Substitutions in a nanobody designed against a DUF1801 domain-containing protein

The target was a DUF1801 domain-containing protein from Actinomycetota: MAAKKDPTAEVLDTIAAMTERDRAVAERLHEVITTAAPELSPRLWYKQPAYALGGPKGKVLCFFRGADVDGERYLSFGFSGEARLDDGGLWPTAYAVTEVTDAVAERITGLVQDAVSGTR

The starting nanobody, numbered sequentially along its chain, was: EVQLVESGGGLVKPGGSLRLSCAASGFLIDYYNNFWFRQAPGKEREFVSAISMDGGTEYADSVKGRFTISRDNAKNSLYLQMNSLRAEDTAVYYCVTATKTPLYSAEYWGQGTLVTVSS

Structure prediction before any mutation:
Amino acid sequence: MAAKKDPTAEVLDTIAAMTERDRAVAERLHEVITTAAPELSPRLWYKQPAYALGGPKGKVLCFFRGADVDGERYLSFGFSGEARLDDGGLWPTAYAVTEVTDAVAERITGLVQDAVSGTR
Amino acid sequence: EVQLVESGGGLVKPGGSLRLSCAASGFLIDYYNNFWFRQAPGKEREFVSAISMDGGTEYADSVKGRFTISRDNAKNSLYLQMNSLRAEDTAVYYCVTATKTPLYSAEYWGQGTLVTVSS
């Protein structure tokens, strides 16, 4: 291997290589996640985009997997056990995403901010 | 629709070679671990070879040095090159693909392709 690839560049290249429908969702998710929590470091996890605490080698906080990877009708967006989304005895940790409207983007922003901060 | 379709089986003399193919559709094969298993008549299925999503390979002791697993991501296909074939290699060969991630788990099997090694 001649040169090592920057983890953020690997994520962006992966998104760029997705099918049109997955790429449209993934580009918006990447922007929403990184804007909501700039301290998260992008990297690949299971060859799909993930966002880690404490640098690119840190523990994954949230991640997504293109719909066409598994032949699903939706992209999967999820949170690891590092996410501080606790809400009583039950809370969601995964979402099906088919498009990122302004309303969806606002919801995801809130989730990512809560996951990082644990303030809700 | 998820499918795995094997091909390339047939009748071959001892010492001969065959190349098995497995065409995947409905999912991306290189996001999965891929395997070849085989089942001889009256015997249990046995592991033959694996290639991980990251490209690492494994072989059963009985086939090391004779069989080579490979994957072509552009063709979404898995291959098994079988050289120096022996009578004990006679079996139905199955393409198997499996993954497990935090949110998704799947295991797919093809229908199998028959390899007969006989004089």

All structures and effects on binding were computed predictions, not measurements.

The first variant was G26R/F27M/Y104R, and its predicted outcome was a gain of affinity. In the binder's CDR3, Y104 had rested against target D70 and E72. Arginine formed salt bridges with both, a plausible source of the gain, although no substitution was tested alone here. In CDR1, M27 lay against target D70 as F27 had, while R26 lost the backbone hydrogen bond that glycine had made with target G71. All three substitutions were carried forward.

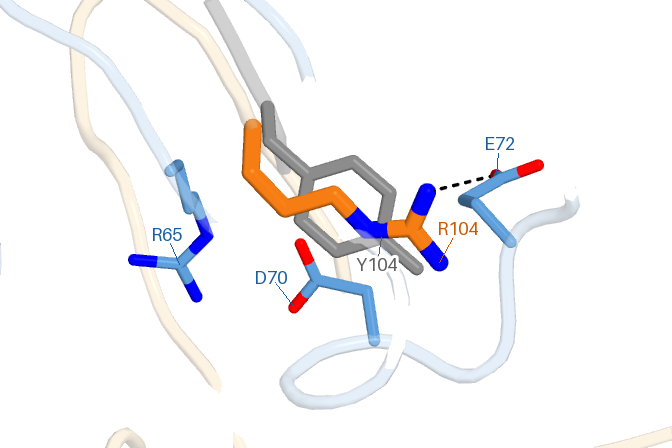
Y104R beside target R65, D70 and E72, with the old side chain gray, the new one orange and target residues blue. In every panel, a dashed line is a polar contact in that particular model; some don't hold up in repeat predictions, and the text doesn't count them.

With L28I/Y31R/T99E, modelled binding dropped sharply. The nanobody could not be placed reliably on the target, so only the old contacts offered clues. In CDR1, L28 had gripped target V69, and Y31 had lain across target K47, Q48 and V69. T99 in CDR3 had only grazed target R65. Arginine at 31 may have been repelled by the target lysine, but the other substitutions could share the blame.

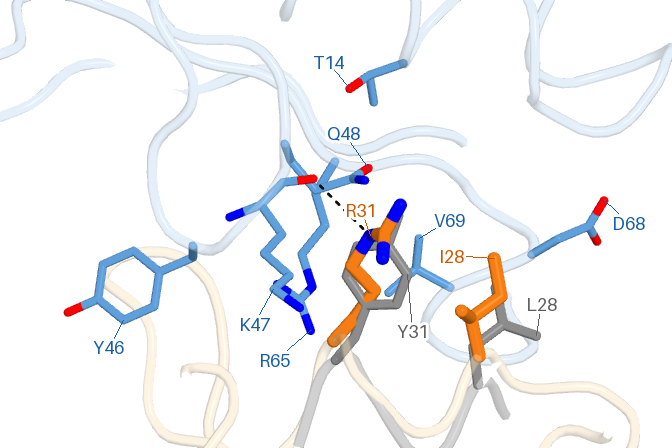
Y31R and L28I near target K47, Q48, D68 and V69.

The Y32E variant looked, in prediction, like a far worse binder than the running best. This CDR1 tyrosine had hydrogen-bonded to target D70, and its replacement left no convincing bound arrangement. Glutamate probably cost the binder a hydrogen bond donor while setting one negative charge against another.

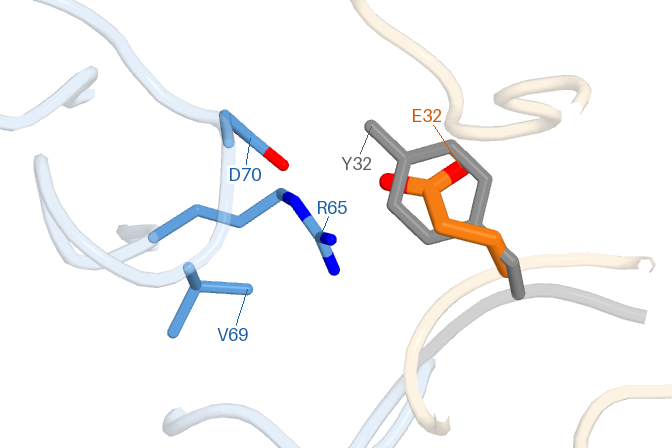
Y32E with target R65, V69 and D70.

T101S, compared with the running best, was predicted to preserve affinity. This CDR3 serine kept threonine's contact with target Y46 and added a hydrogen bond to target R65. Elsewhere, binder L28 reached target D68, but binder Y31 lost its hold on target Q48 and binder L103 left target F64. Gains and losses may have cancelled, and serine was not adopted.

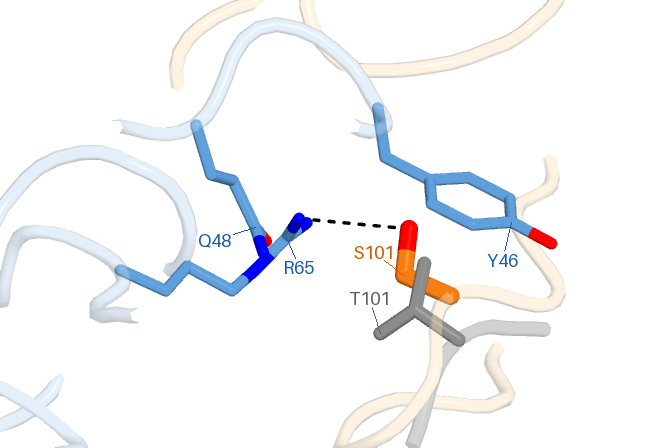
T101S with target Y46, Q48 and R65.

For T101Y, the computed effect on binding was favorable. Where threonine had touched only target Y46, tyrosine also reached target F63 and R65 on a strand. A broad ring can pack against both aromatic neighbors and the long side chain of arginine, which likely explained the gain. Among the surrounding shifts, binder L28 met target D68, binder M53 gained a backbone hydrogen bond to target K47, and binder Y31 lost its hydrogen bond to target Q48. This variant became the running best.

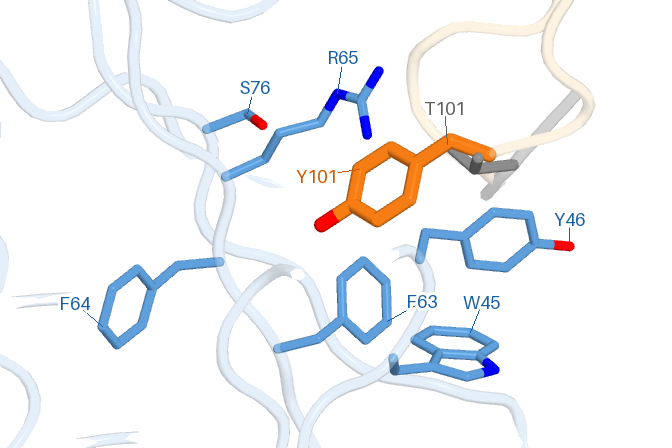
T101Y among target W45, Y46, F63 and R65.

Y31Q/M53R/L103Y came next, with a large predicted loss of affinity and no dependable model of the complex. It removed the binder ring lying on target K47 and V69, and put a positive charge in CDR2 where M53 had met target Y46 and K47. It also enlarged L103 in CDR3, which had fitted against target F63, S76 and A94. Lost packing, repulsion and crowding were all possible causes.

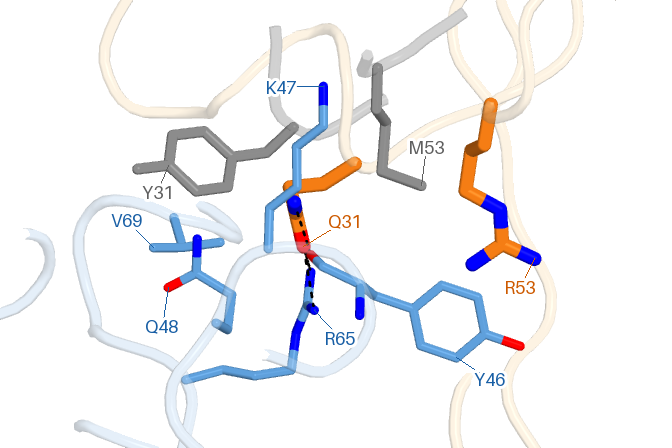
Y31Q and M53R near target Y46, K47, Q48 and V69.

When M27F/L28A/K100S was tried, modelled binding fell. The restored F27 still touched target D70, and S100 in CDR3 was as marginal to target Y46 as lysine had been. The visible difference lay at binder position 28, where alanine kept the backbone hydrogen bond with target V69 but lost leucine's packing on target D68 and V69. The shorter side chain was therefore the likeliest cause, though it was not isolated.

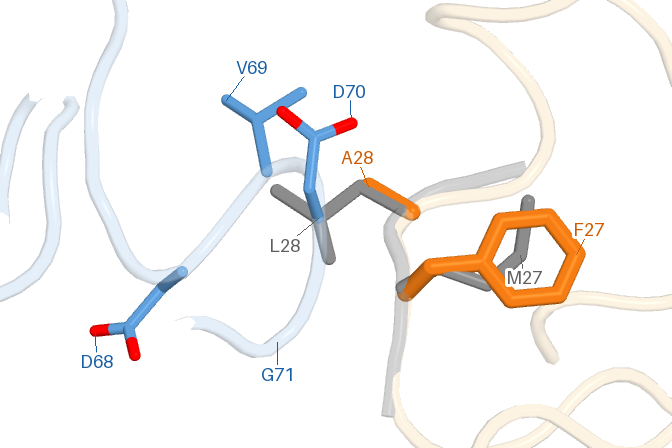
M27F and L28A along target D68, V69, D70 and G71.

The L28Y/D30E/L103A variant looked neither better nor worse than the running best in predicted binding, and was not kept. In CDR1, Y28 retained leucine's contacts, and E30 kept the salt bridge with target K47, though not the backbone hydrogen bond. A103 gave up leucine's packing on target F63, S76 and A94, and binder R104 lost its salt bridge with target E72. New contacts may have compensated, including those from binder Y101 to target W45 and the backbone of target F64.

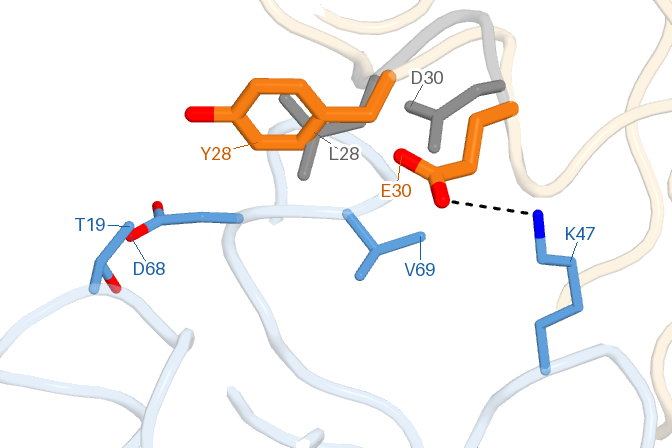
L28Y and D30E with target K47, D68 and V69.

Y101W was predicted to leave affinity about where it stood. Tryptophan covered target Y46, F63 and R65 as tyrosine had and extended to target S76, while binder M53 lost its backbone hydrogen bond to target K47. Either large aromatic seemed to suit this surface, with no evident reward for extra bulk. Tyrosine stayed.

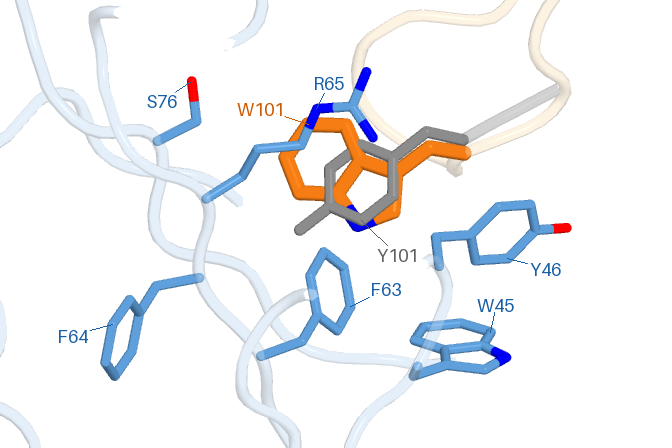
Y101W among target Y46, F63, R65 and S76.

The computed effect of Y31E/M53D/L103R was strongly unfavorable, and no trustworthy binding geometry emerged. Acids at binder positions 31 and 53 might seem good partners for target K47, but they replaced side chains that had supplied packing. Arginine at 103 also brought charge to the largely nonpolar surface around target F63 and A94. Nearby opposite charges need not repay lost hydrophobic contact, although the individual costs here remained unknown.

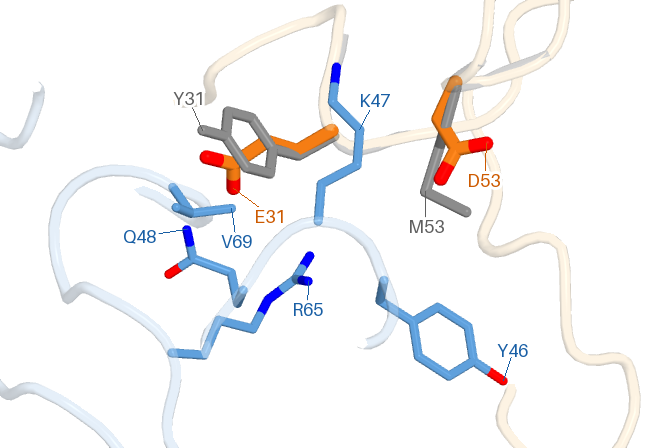
Y31E and M53D, overlaid on the earlier design's pose, near target Y46, K47, Q48 and V69.

For T99S/K100N, the predicted outcome was essentially no change in affinity. These CDR3 positions had only skimmed the target, and they continued to do so, S99 near target R65 and N100 near target Y46. There was apparently little to lose and nothing new was formed. Neither substitution was kept.

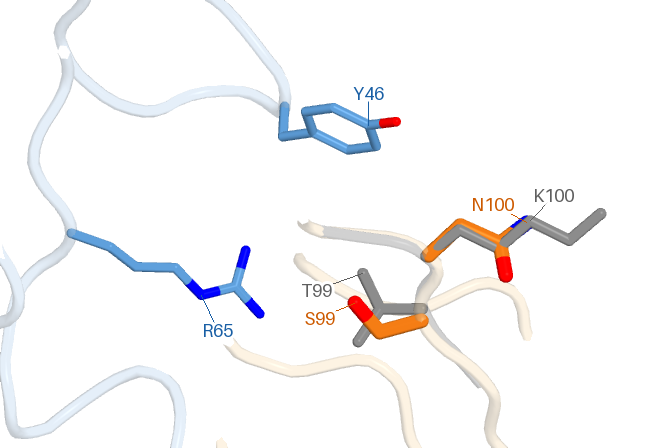
T99S and K100N beside target Y46 and R65.

With L28S alone, modelled binding dropped. Serine preserved the backbone hydrogen bond and some contact with target V69, but no longer reached target D68. This single substitution suggested that the backbone bond was only part of the position's contribution, and that a substantial side chain against this helical stretch of the target mattered too.

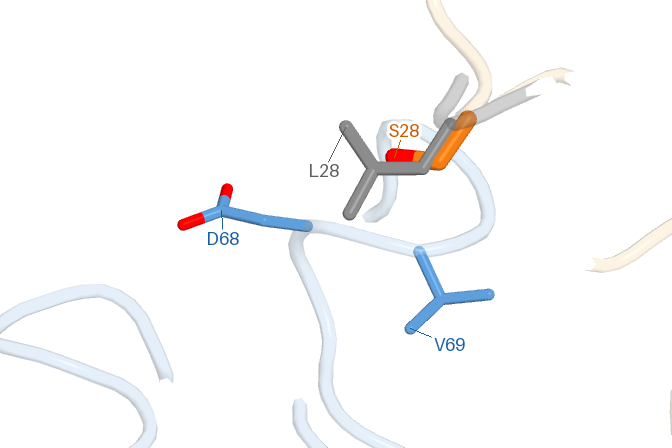
L28S beside target D68 and V69.

The M27V/L28G variant looked like a much weaker binder than the running best in the prediction. V27 still touched target D70, and G28 kept the backbone bond with target V69, but the side-chain packing at 28 was gone. Binder M53 also lost its backbone bond to target K47, and a salt bridge gained between binder R104 and target D70 did not rescue the design. Glycine may have loosened CDR1 as well, though a cost from valine could not be excluded.

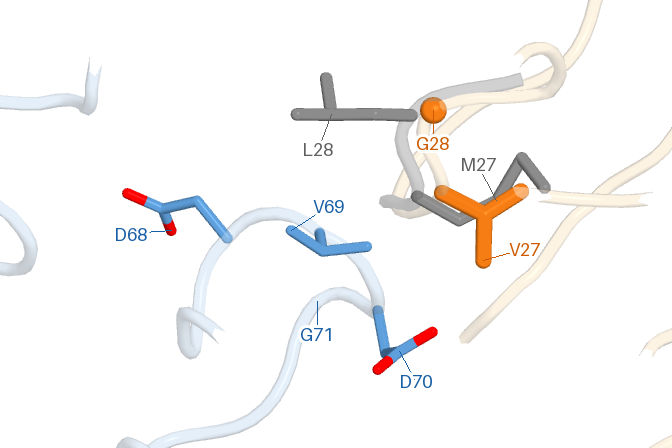
M27V and L28G along target D68, V69, D70 and G71.

K100D/S105R, compared with the running best, was predicted to enhance affinity. Lysine at 100 had hardly met target Y46, whereas aspartate packed against it and formed a hydrogen bond, as a carboxylate readily does with a tyrosine hydroxyl. Position 105, also in CDR3, had no consistent target contact before or after. The contacts thus pointed to D100, without ruling out a contribution from R105. Both were carried forward.

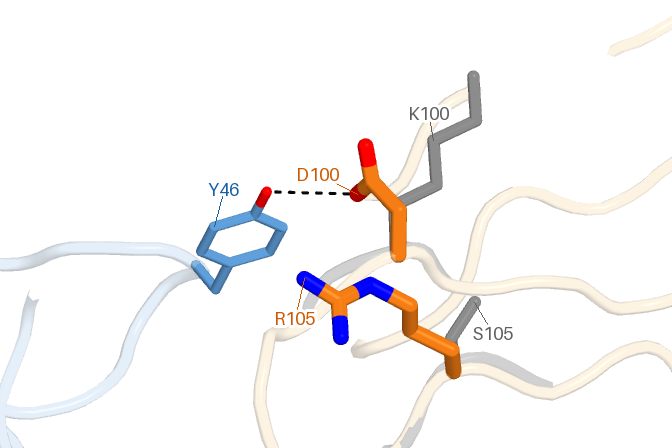
K100D and S105R with target Y46.

For Y101T/R104F, the computed effect was strongly unfavorable. Threonine retained target Y46 but lost target F63 and R65, and neighboring binder D100 let go of target Y46. Phenylalanine at 104 still lay against target D70 but could not replace the salt bridge with target E72. CDR3 seemed to have surrendered both aromatic packing and charge pairing, which a restored hydrogen bond from binder Y31 to target Q48 did not offset.

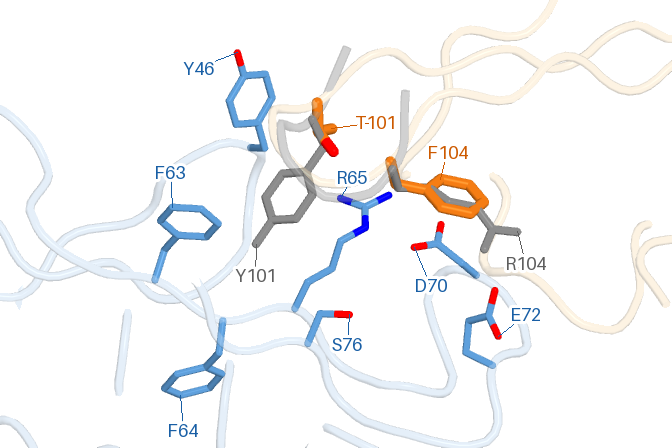
Y101T and R104F with target Y46, F63, R65, D70 and E72.

M53R/Y101T gave a large predicted loss of affinity, with the nanobody's placement left uncertain. Besides removing the ring at 101, it replaced a methionine that had nestled against target Y46 and K47. Arginine there would plausibly be repelled by the lysine, but this variant by itself could not separate the two effects.

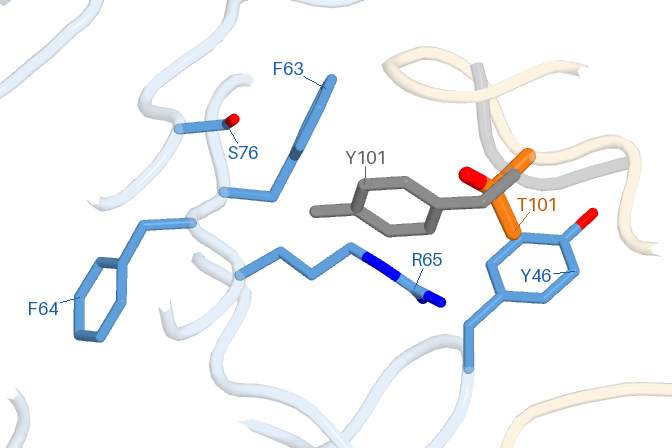
Y101T near target Y46, F63, R65 and S76.

When Y31E/P102L was tried, modelled binding fell steeply, and no well-defined complex remained to inspect. P102 in CDR3 had sat against the rings of target W45 and F63. Proline packs well on aromatics and restrains a loop, so leucine may have disturbed both fit and shape. However, every variant that replaced binder Y31 fared badly, and the loss could not be assigned to P102L.

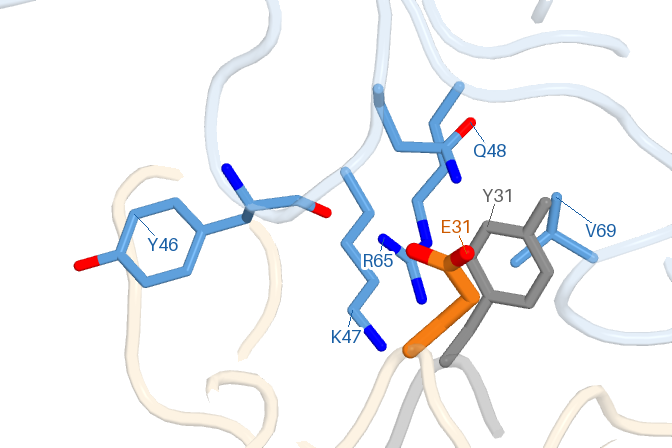
Y31E near target K47, Q48 and V69.

The Y101T variant, on its own, looked like a worse binder than the running best in prediction. Contact with target F63 and R65 again vanished at 101, and binder D100 again lost target Y46, suggesting that the ring also helped position its neighbor. The decline was smaller than with Y101T/R104F or M53R/Y101T, made from the same running best, implying that R104F and M53R had each added a cost.

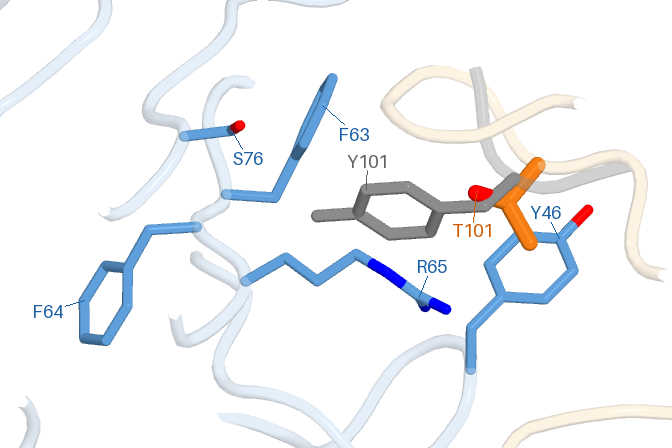
Y101T with target Y46, F63, F64 and R65.

The best design overall carried G26R/F27M/K100D/T101Y/Y104R/S105R. It was predicted to bind far better than the starting nanobody, with moderate confidence in the modelled interface.

Its sequence was: EVQLVESGGGLVKPGGSLRLSCAASRMLIDYYNNFWFRQAPGKEREFVSAISMDGGTEYADSVKGRFTISRDNAKNSLYLQMNSLRAEDTAVYYCVTATDYPLRRAEYWGQGTLVTVSS

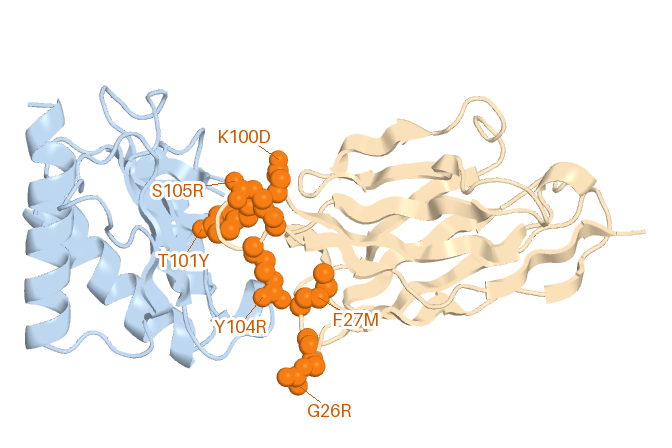
The whole final complex, with the target pale blue, the binder pale orange and side chains that differ from the start as orange spheres.

Taken together, the predictions favored a CDR3 with a large aromatic, tyrosine or tryptophan, at 101 to span target Y46, F63 and R65. They also favored arginine at 104 facing target D70 and E72 and, less certainly, aspartate at 100 bonding to target Y46. Binder P102 and L103 completed the nonpolar contact around target F63, although alanine at 103 was tolerated in one combination.

In CDR1, they favored a bulky leucine or tyrosine at 28 against target D68 and V69, and tyrosine at 32 bonding to target D70. The better designs also retained an acid at 30, tyrosine at 31 and the CDR2 methionine at 53, all around target K47. The predictions argued against small side chains at binder positions 28 and 101, glutamate at 32, arginine at 53 and phenylalanine at 104. Charged or polar replacements for Y31 also appeared best avoided, though they were only ever tested alongside other substitutions.